User: How does this starting design, a 94-residue minibinder, sit on its target, cytochrome B from Halobacteria?

Target: MSDSDKYPADSGRRRFVKGVVGGATLAGVGTTGAAAINSATSSTGTGGGPTQAYAIENTAGPAPRGMPQIPIEIDDEGYIRGVWPEVQTVTQNGVEVDLALTEDYQGTGVTYSQDWFQYCGVQTYEGLNPTYESDNYFRSDSGGYDWQSETYSSGDRLNVNDFDEYETWGNGIGRAGIGMPATGTWRSEGAENTMPIQVLRSTRIEEAAQDNEWLAASTDQGVIAWLNKCTHFCCVPGYKQAASSATFGGENGVYCQCHQSVYDPFSIVQTLFTALPRPSE

Starting binder: DDDFQPETEEEKEQYKAVLKSFKEHLKMYIEYEEIFEENLEDLGFSEKQIKKMLKLAREYIKSGKNIKILKKLAKLYVKFHKEVLPEFRKKYKR

A model of the two together, with the target as the first chain:
Amino acid sequence: MSDSDKYPADSGRRRFVKGVVGGATLAGVGTTGAAAINSATSSTGTGGGPTQAYAIENTAGPAPRGMPQIPIEIDDEGYIRGVWPEVQTVTQNGVEVDLALTEDYQGTGVTYSQDWFQYCGVQTYEGLNPTYESDNYFRSDSGGYDWQSETYSSGDRLNVNDFDEYETWGNGIGRAGIGMPATGTWRSEGAENTMPIQVLRSTRIEEAAQDNEWLAASTDQGVIAWLNKCTHFCCVPGYKQAASSATFGGENGVYCQCHQSVYDPFSIVQTLFTALPRPSE
Amino acid sequence: DDDFQPETEEEKEQYKAVLKSFKEHLKMYIEYEEIFEENLEDLGFSEKQIKKMLKLAREYIKSGKNIKILKKLAKLYVKFHKEVLPEFRKKYKR
């Protein structure tokens, strides 16, 4: 179980952390059985194990898979929040566990769970606790993009109506008019460790959602979001932030400066990986 | 080894990003998942380069996260990646 199938991308000896705990050997008959049992039987609601997620696709570089999408909602005033999976308390063998799990996201047949985000140490963040108290709004950080710092103070809620240049914006990098981004945080108010996210408003996403059931349920008004941690080495990449992205073919996507991984936010794919469990200690 | 310094904007950008990632995640990837060595292999680092990187990474952890050691590791990373960049680009079709 410590072989190339830990991460769906074919990365040689790269293996997911053993499915039930970091560094522990996955025990089970098949590759999926221990994960299902682990999710239901964890005494702390730690999760982990084999996970299938929707992600923005890794199209170049050494990243083993895409970065997981965060389904969004936009409220009546235009503020954007990430949908947290349904919090359930279940009893298994006399032990109560909390899980964040939506078994069928809005009728799409997609199982959406906190495990999607349990990699790169994020499994230890306060915001990954199933019952962490948050209003789930995406909040602007202090320095992603000039338009963002001109519009928001750090911690302000992102609003779709402020992405009003999405048809022309380009930051001088690659093709203009394919989407307007922001960087921010999610489920991190008052937290020591913040969950970095990126939001993109784009006519391409709006058009793709017309004939893609998952995108229709998980995006709105051309707005898509993802957990912004590179799946290779946990750097925080950026959409049209670094001019050097063009050298590595990343000028129209999300570029990670650490190892030149490129992600296409307009190509949303399913990926299989082993989520790291939340710490039980 | 010599006192390599990032010079180009690309090298400076890489250094800053790698340093931040190492600060947050290196201990986890050395002690629990062994991902660090695998990542260096995937980038095309030689066994000698990997040994040097691992030695310095372990010194960082043993020192109780001395930031000066981590900065040296991040600079060494940028240096070695620059040395292997031509073969790295072929490997990932860039």

Reply: The model finds no reliable placement for this helical binder. All structures and outcomes here are expectations from structure prediction, not measurements, and real binding may differ.

User: What does E10L do?

Reply: It ranks better and becomes the template, the design that further changes build on. Glu10, in the binder's first helix, had no assignable contacts, whereas Leu10 rests against the target's Ser244 and Phe248. A hydrophobic side chain probably suits that aromatic ring better than a charged one.

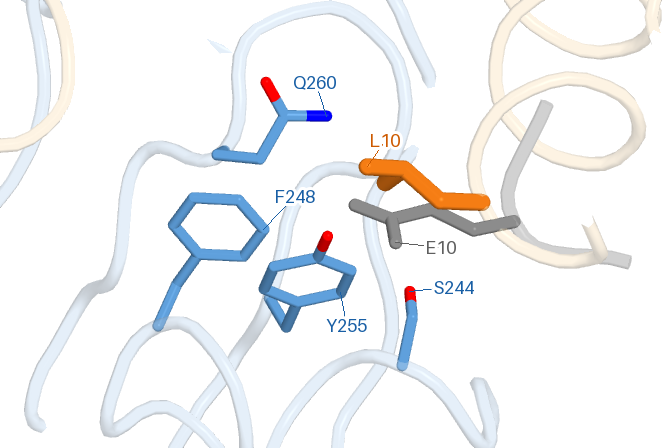
E10L, with the old side chain in gray, the new in orange, and target residues Ser244, Phe248, Tyr255 and Gln260 in blue. Each close-up shows one of several predicted models, with close polar atoms joined by dashes; some don't hold up in repeat predictions, and the text doesn't count them.

User: What about Y29F, E38L, N39D and R89Y together?

Reply: This variant is a poorer predicted binder, so the template stays. The binder's Tyr29 and Asn39 lay against target Phe233, its Arg89 met target Phe248, and its Glu38 grazed target Arg13. The variant has no dependable pose, and no single change can be blamed.

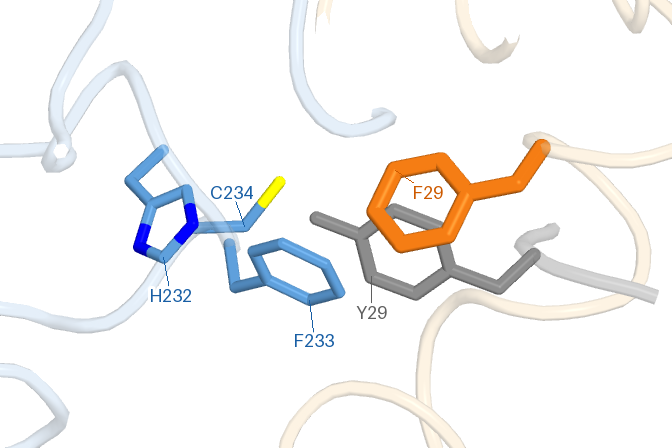
Y29F beside the target's His232, Phe233 and Cys234.

User: And H25N, F36W and E38G?

Reply: The modelled interface improves greatly, and all three join the template. The binder's His25 hydrogen-bonded to target Lys229 and leaned on Cys234; in the shifted pose, Asn25 only brushes these and Phe233. Binder Trp36 meets target Phe233 as Phe36 did, while Gly38 loses the glutamate's faint contact with target Arg13. The broader tryptophan ring may help, but its effect is not isolated.

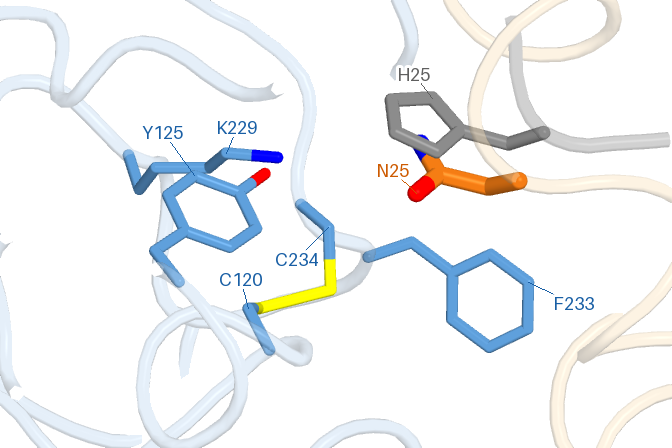
H25N among the target's Tyr125, Lys229, Phe233 and Cys234.

User: How do A17I, Y32R, Y77G and F88W fare?

Reply: They rank far worse and are dropped. In the template, Ala17 sits against target Gln257, Tyr77 packs and hydrogen-bonds with target His259, and Phe88 meets target Pro62 and Gln260; Tyr32 has no lasting contact. The variant cannot be placed reliably. Stripping away the tyrosine or crowding the alanine's site could each contribute.

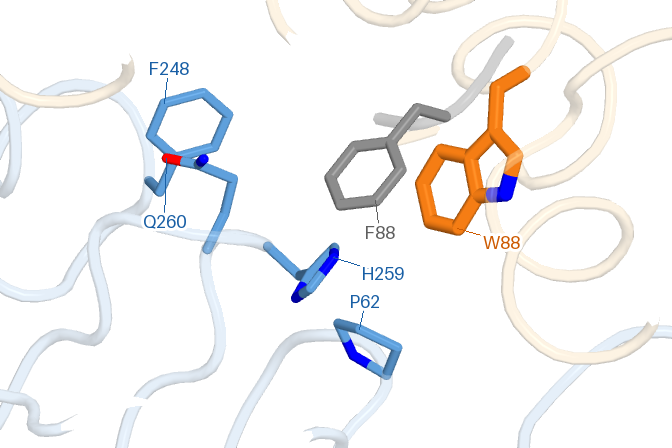
F88W, with the variant overlaid on the earlier pose, near target Pro62, Phe248, His259 and Gln260.

User: What happens with I35F alone?

Reply: The ranking is essentially unchanged, and the template keeps Ile35. This second-helix residue has no stable target contact, and the phenylalanine only skims target His232 as the pose shifts. Extra hydrophobic bulk seems to offer little when it hardly reaches the target.

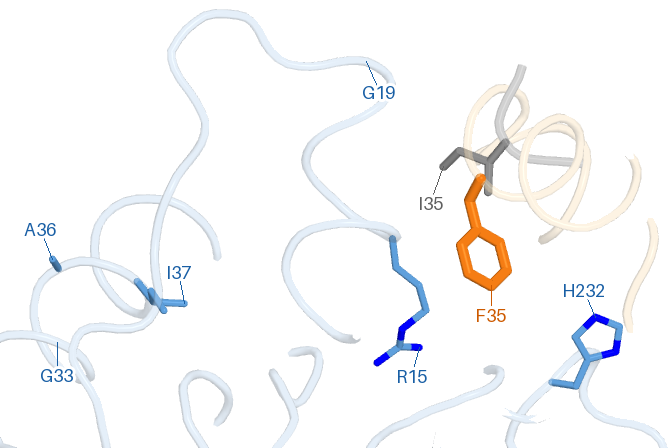
I35F with target residues including Arg15, Ile37 and His232.

User: What of L40H, E47K, A57G and F88L?

Reply: This set is computed to be strongly favorable and becomes the template. The binder's Leu40 had no steady partner, but His40 lies against target Phe233. The pose moves, bringing binder Phe22 onto that ring and taking Asn39 off it. Binder Leu88 gives up the phenylalanine's contacts with target Pro62 and Gln260, while positions 47 and 57, in the third helix, remain outside the interface. A fuller aromatic enclosure of Phe233 is a plausible reason, though the changes cannot be separated.

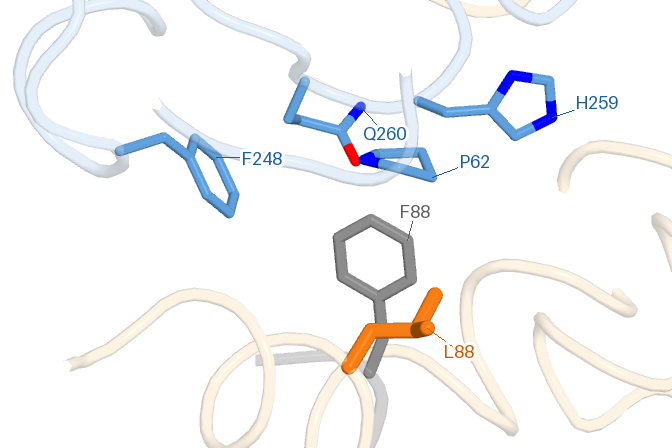
F88L with the target's Pro62, Phe248, His259 and Gln260.

User: How does E24Q compare?

Reply: By the model, it is about as likely to bind, so Glu24 stays. That first-helix glutamate forms a salt bridge with target Lys229, and glutamine substitutes a hydrogen bond in a shifted pose. A neutral polar partner apparently serves the lysine about equally well.

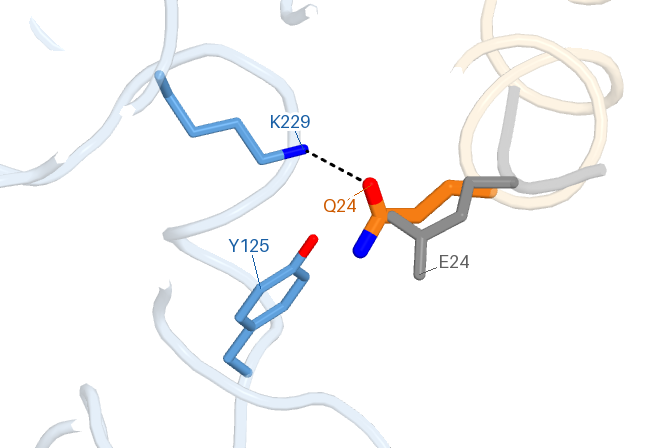
E24Q next to target Tyr125 and Lys229.

User: And W36I?

Reply: The modelled interface deteriorates, and the template retains Trp36. The tryptophan reaches target Phe233 from the second helix, whereas the shorter isoleucine holds no target contact. As the pose shifts, binder Asn25 gains hydrogen bonds to target Lys229 and the Cys234 backbone, but binder Glu24 loses its salt bridge. The new bonds seemingly fail to offset the losses, notably the aromatic packing.

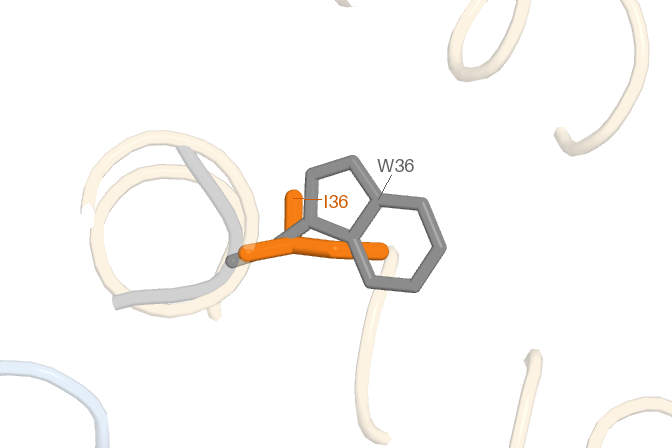
W36I, with the old binder overlaid on the new pose and no target residue near enough to draw.

User: What does N25F give?

Reply: A poorer predicted binder, which is set aside. The binder's Asn25 lightly touches target Cys120, Lys229, Phe233 and Cys234, while Phe25 presses on Cys234 and the pose moves. A bulky ring here may disturb how the first helix sits, so closer contact need not help.

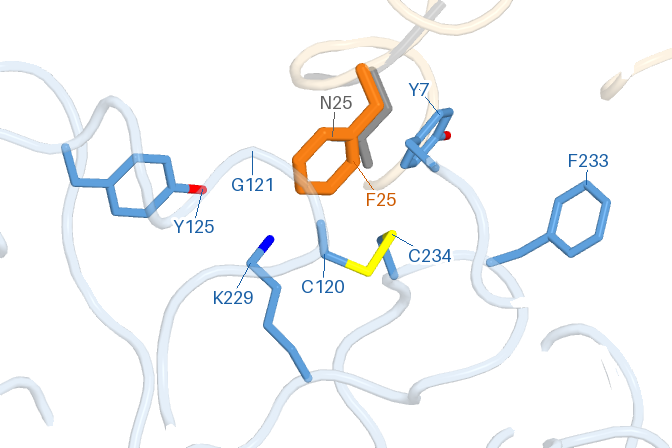
N25F amid target residues including Cys120, Lys229, Phe233 and Cys234.

User: How about Y29L, W36K and L43Q?

Reply: The variant is much less likely to bind, by the model, and the template stands. Binder Leu29 still touches target Phe233 but lacks the tyrosine's hydrogen bond to its backbone, and Lys36 loses the tryptophan's packing there. Binder Leu43 rested on target His232 and His259; Gln43 merely grazes His232. The pose shifts, and binder Asn25 again bonds to target Lys229 and Cys234. Looser packing around these loops probably explains the drop.

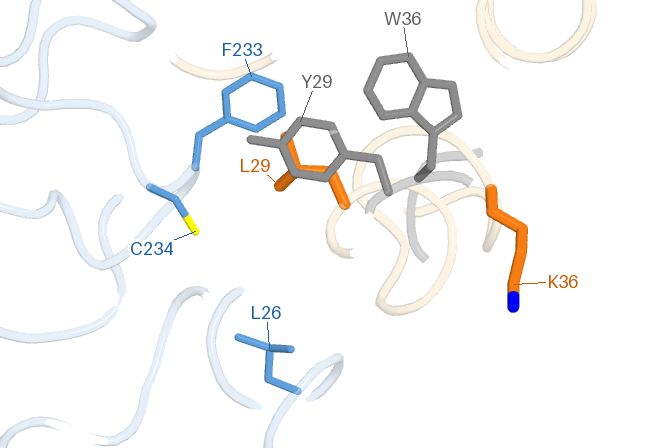
Y29L and W36K with target Leu26, Phe233 and Cys234.

User: And F22V, E24S and L43T?

Reply: These are computed to be highly unfavorable and are not kept. Binder Val22 loses the phenylalanine's contact with target Phe233, Ser24 trades the salt bridge for a light touch on target Tyr125, and Thr43 scarcely reaches the histidines that leucine covered. In the altered pose, binder Asn25 gains the same hydrogen bonds, while Arg89 loses its bond to the target's Thr247 backbone. The smaller side chains may leave the interface underfilled.

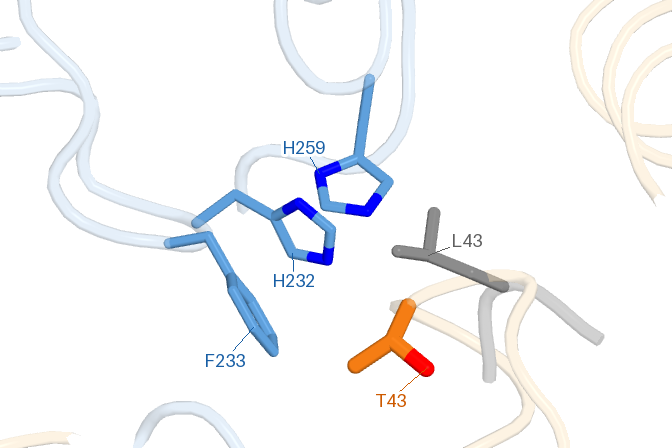
L43T, with the old binder overlaid on the new pose, beside target His232, Phe233 and His259.

User: What comes of L10Q, E13F and L85K?

Reply: They rank far worse, leaving the template as it is. Its Leu10 and Leu85 both lie against target Phe248, and its Glu13 packs with target Ala242 and Gln257 while hydrogen-bonding to Ser244 and the Ala243 backbone. The variant has no trustworthy placement. Polar groups replace hydrophobic ones and vice versa, which likely mismatches this patch.

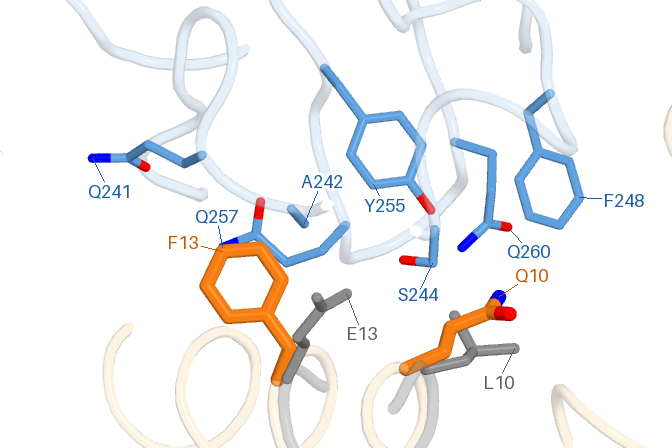
L10Q and E13F near target Ala242, Ser244, Phe248 and Gln257.

User: What about Q14H, F22M and H40R?

Reply: The modelled interface deteriorates sharply, so none is adopted. Binder His14 preserves the glutamine's packing and backbone hydrogen bond with target Cys258. However, where the binder's Phe22 and His40 lay against target Phe233, Met22 only brushes it and Arg40 has no steady contact. The pose also shifts, and binder Leu10, Glu13 and Val18 lose contacts with target Ser244, Ala243 and Cys258, respectively. Removing rings around Phe233 may unsettle the whole first helix.

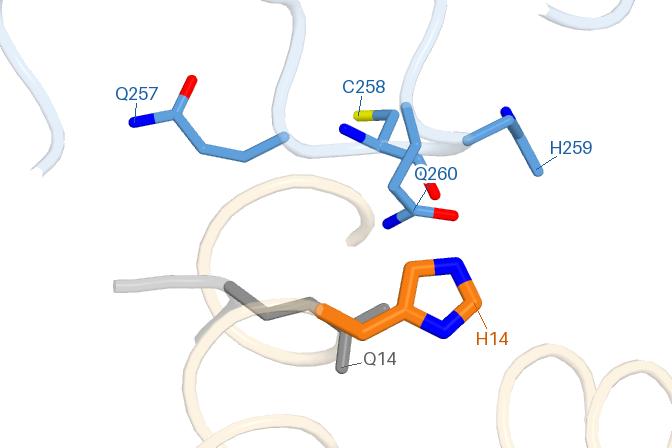
Q14H alongside target Gln257, Cys258, His259 and Gln260.

User: And E13R, I35L and L85A?

Reply: This is a much poorer predicted binder, with no reliable pose, and it is discarded. Arginine reverses the charge of binder Glu13, which bonded to target Ala243 and Ser244, and alanine shortens Leu85, which met target Phe248. These are likelier causes than the change at binder Ile35, which had no stable contact, though none is tested alone.

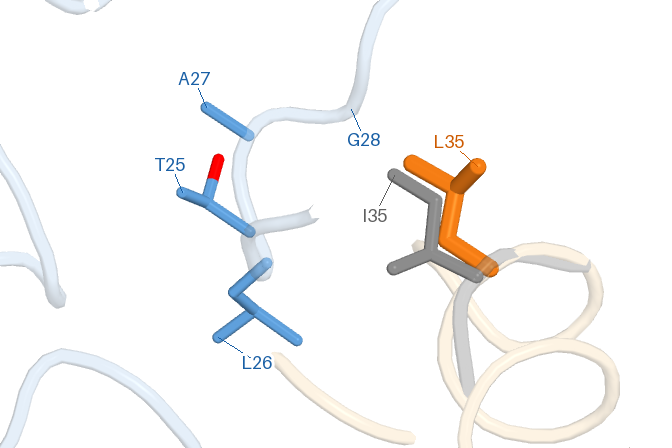
I35L, with the variant overlaid on the earlier pose, near target Thr25, Leu26, Ala27 and Gly28.

User: Which design is best overall?

Reply: The template carrying E10L, H25N, F36W, E38G, L40H, E47K, A57G and F88L ranks far better than the start, and its interface is predicted with confidence.

Its sequence: DDDFQPETELEKEQYKAVLKSFKENLKMYIEYEEIWEGNHEDLGFSKKQIKKMLKLGREYIKSGKNIKILKKLAKLYVKFHKEVLPELRKKYKR

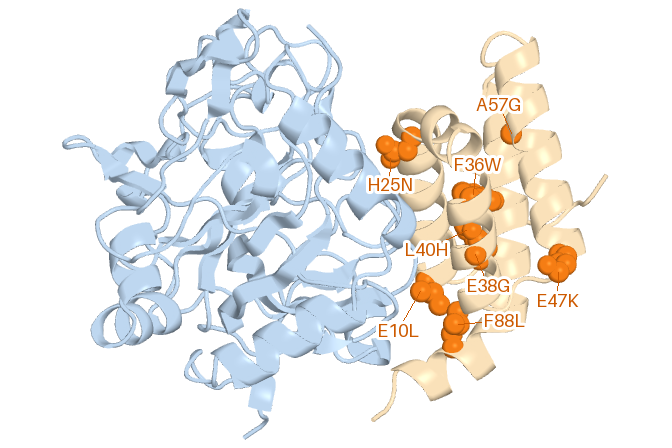
The final complex, with the target in pale blue, the binder in pale orange and side chains differing from the start as orange spheres.

User: What does this target want from a binder?

Reply: The predictions favor aromatic side chains around target Phe233, supplied by the binder's Phe22, Tyr29, Trp36 and His40, with Ser21 and Tyr29 hydrogen-bonding to its backbone. They also favor leucines at binder positions 10 and 85 against target Phe248, and at 43 against target His232 and His259.

Polar binder residues complete the modelled interface: Glu13 bonds to target Ala243 and Ser244, Gln14 to Cys258, Tyr77 to His259, His81 to Gln260 and Arg89 to Thr247. Binder position 24 accepts glutamate or glutamine opposite target Lys229.

Single changes argue against glutamate at binder position 10, phenylalanine at 25 and isoleucine at 36. Combined changes suggest, less certainly, avoiding the loss of Glu13, Tyr77 or the other rings around target Phe233, and avoiding small or polar replacements for the interface leucines.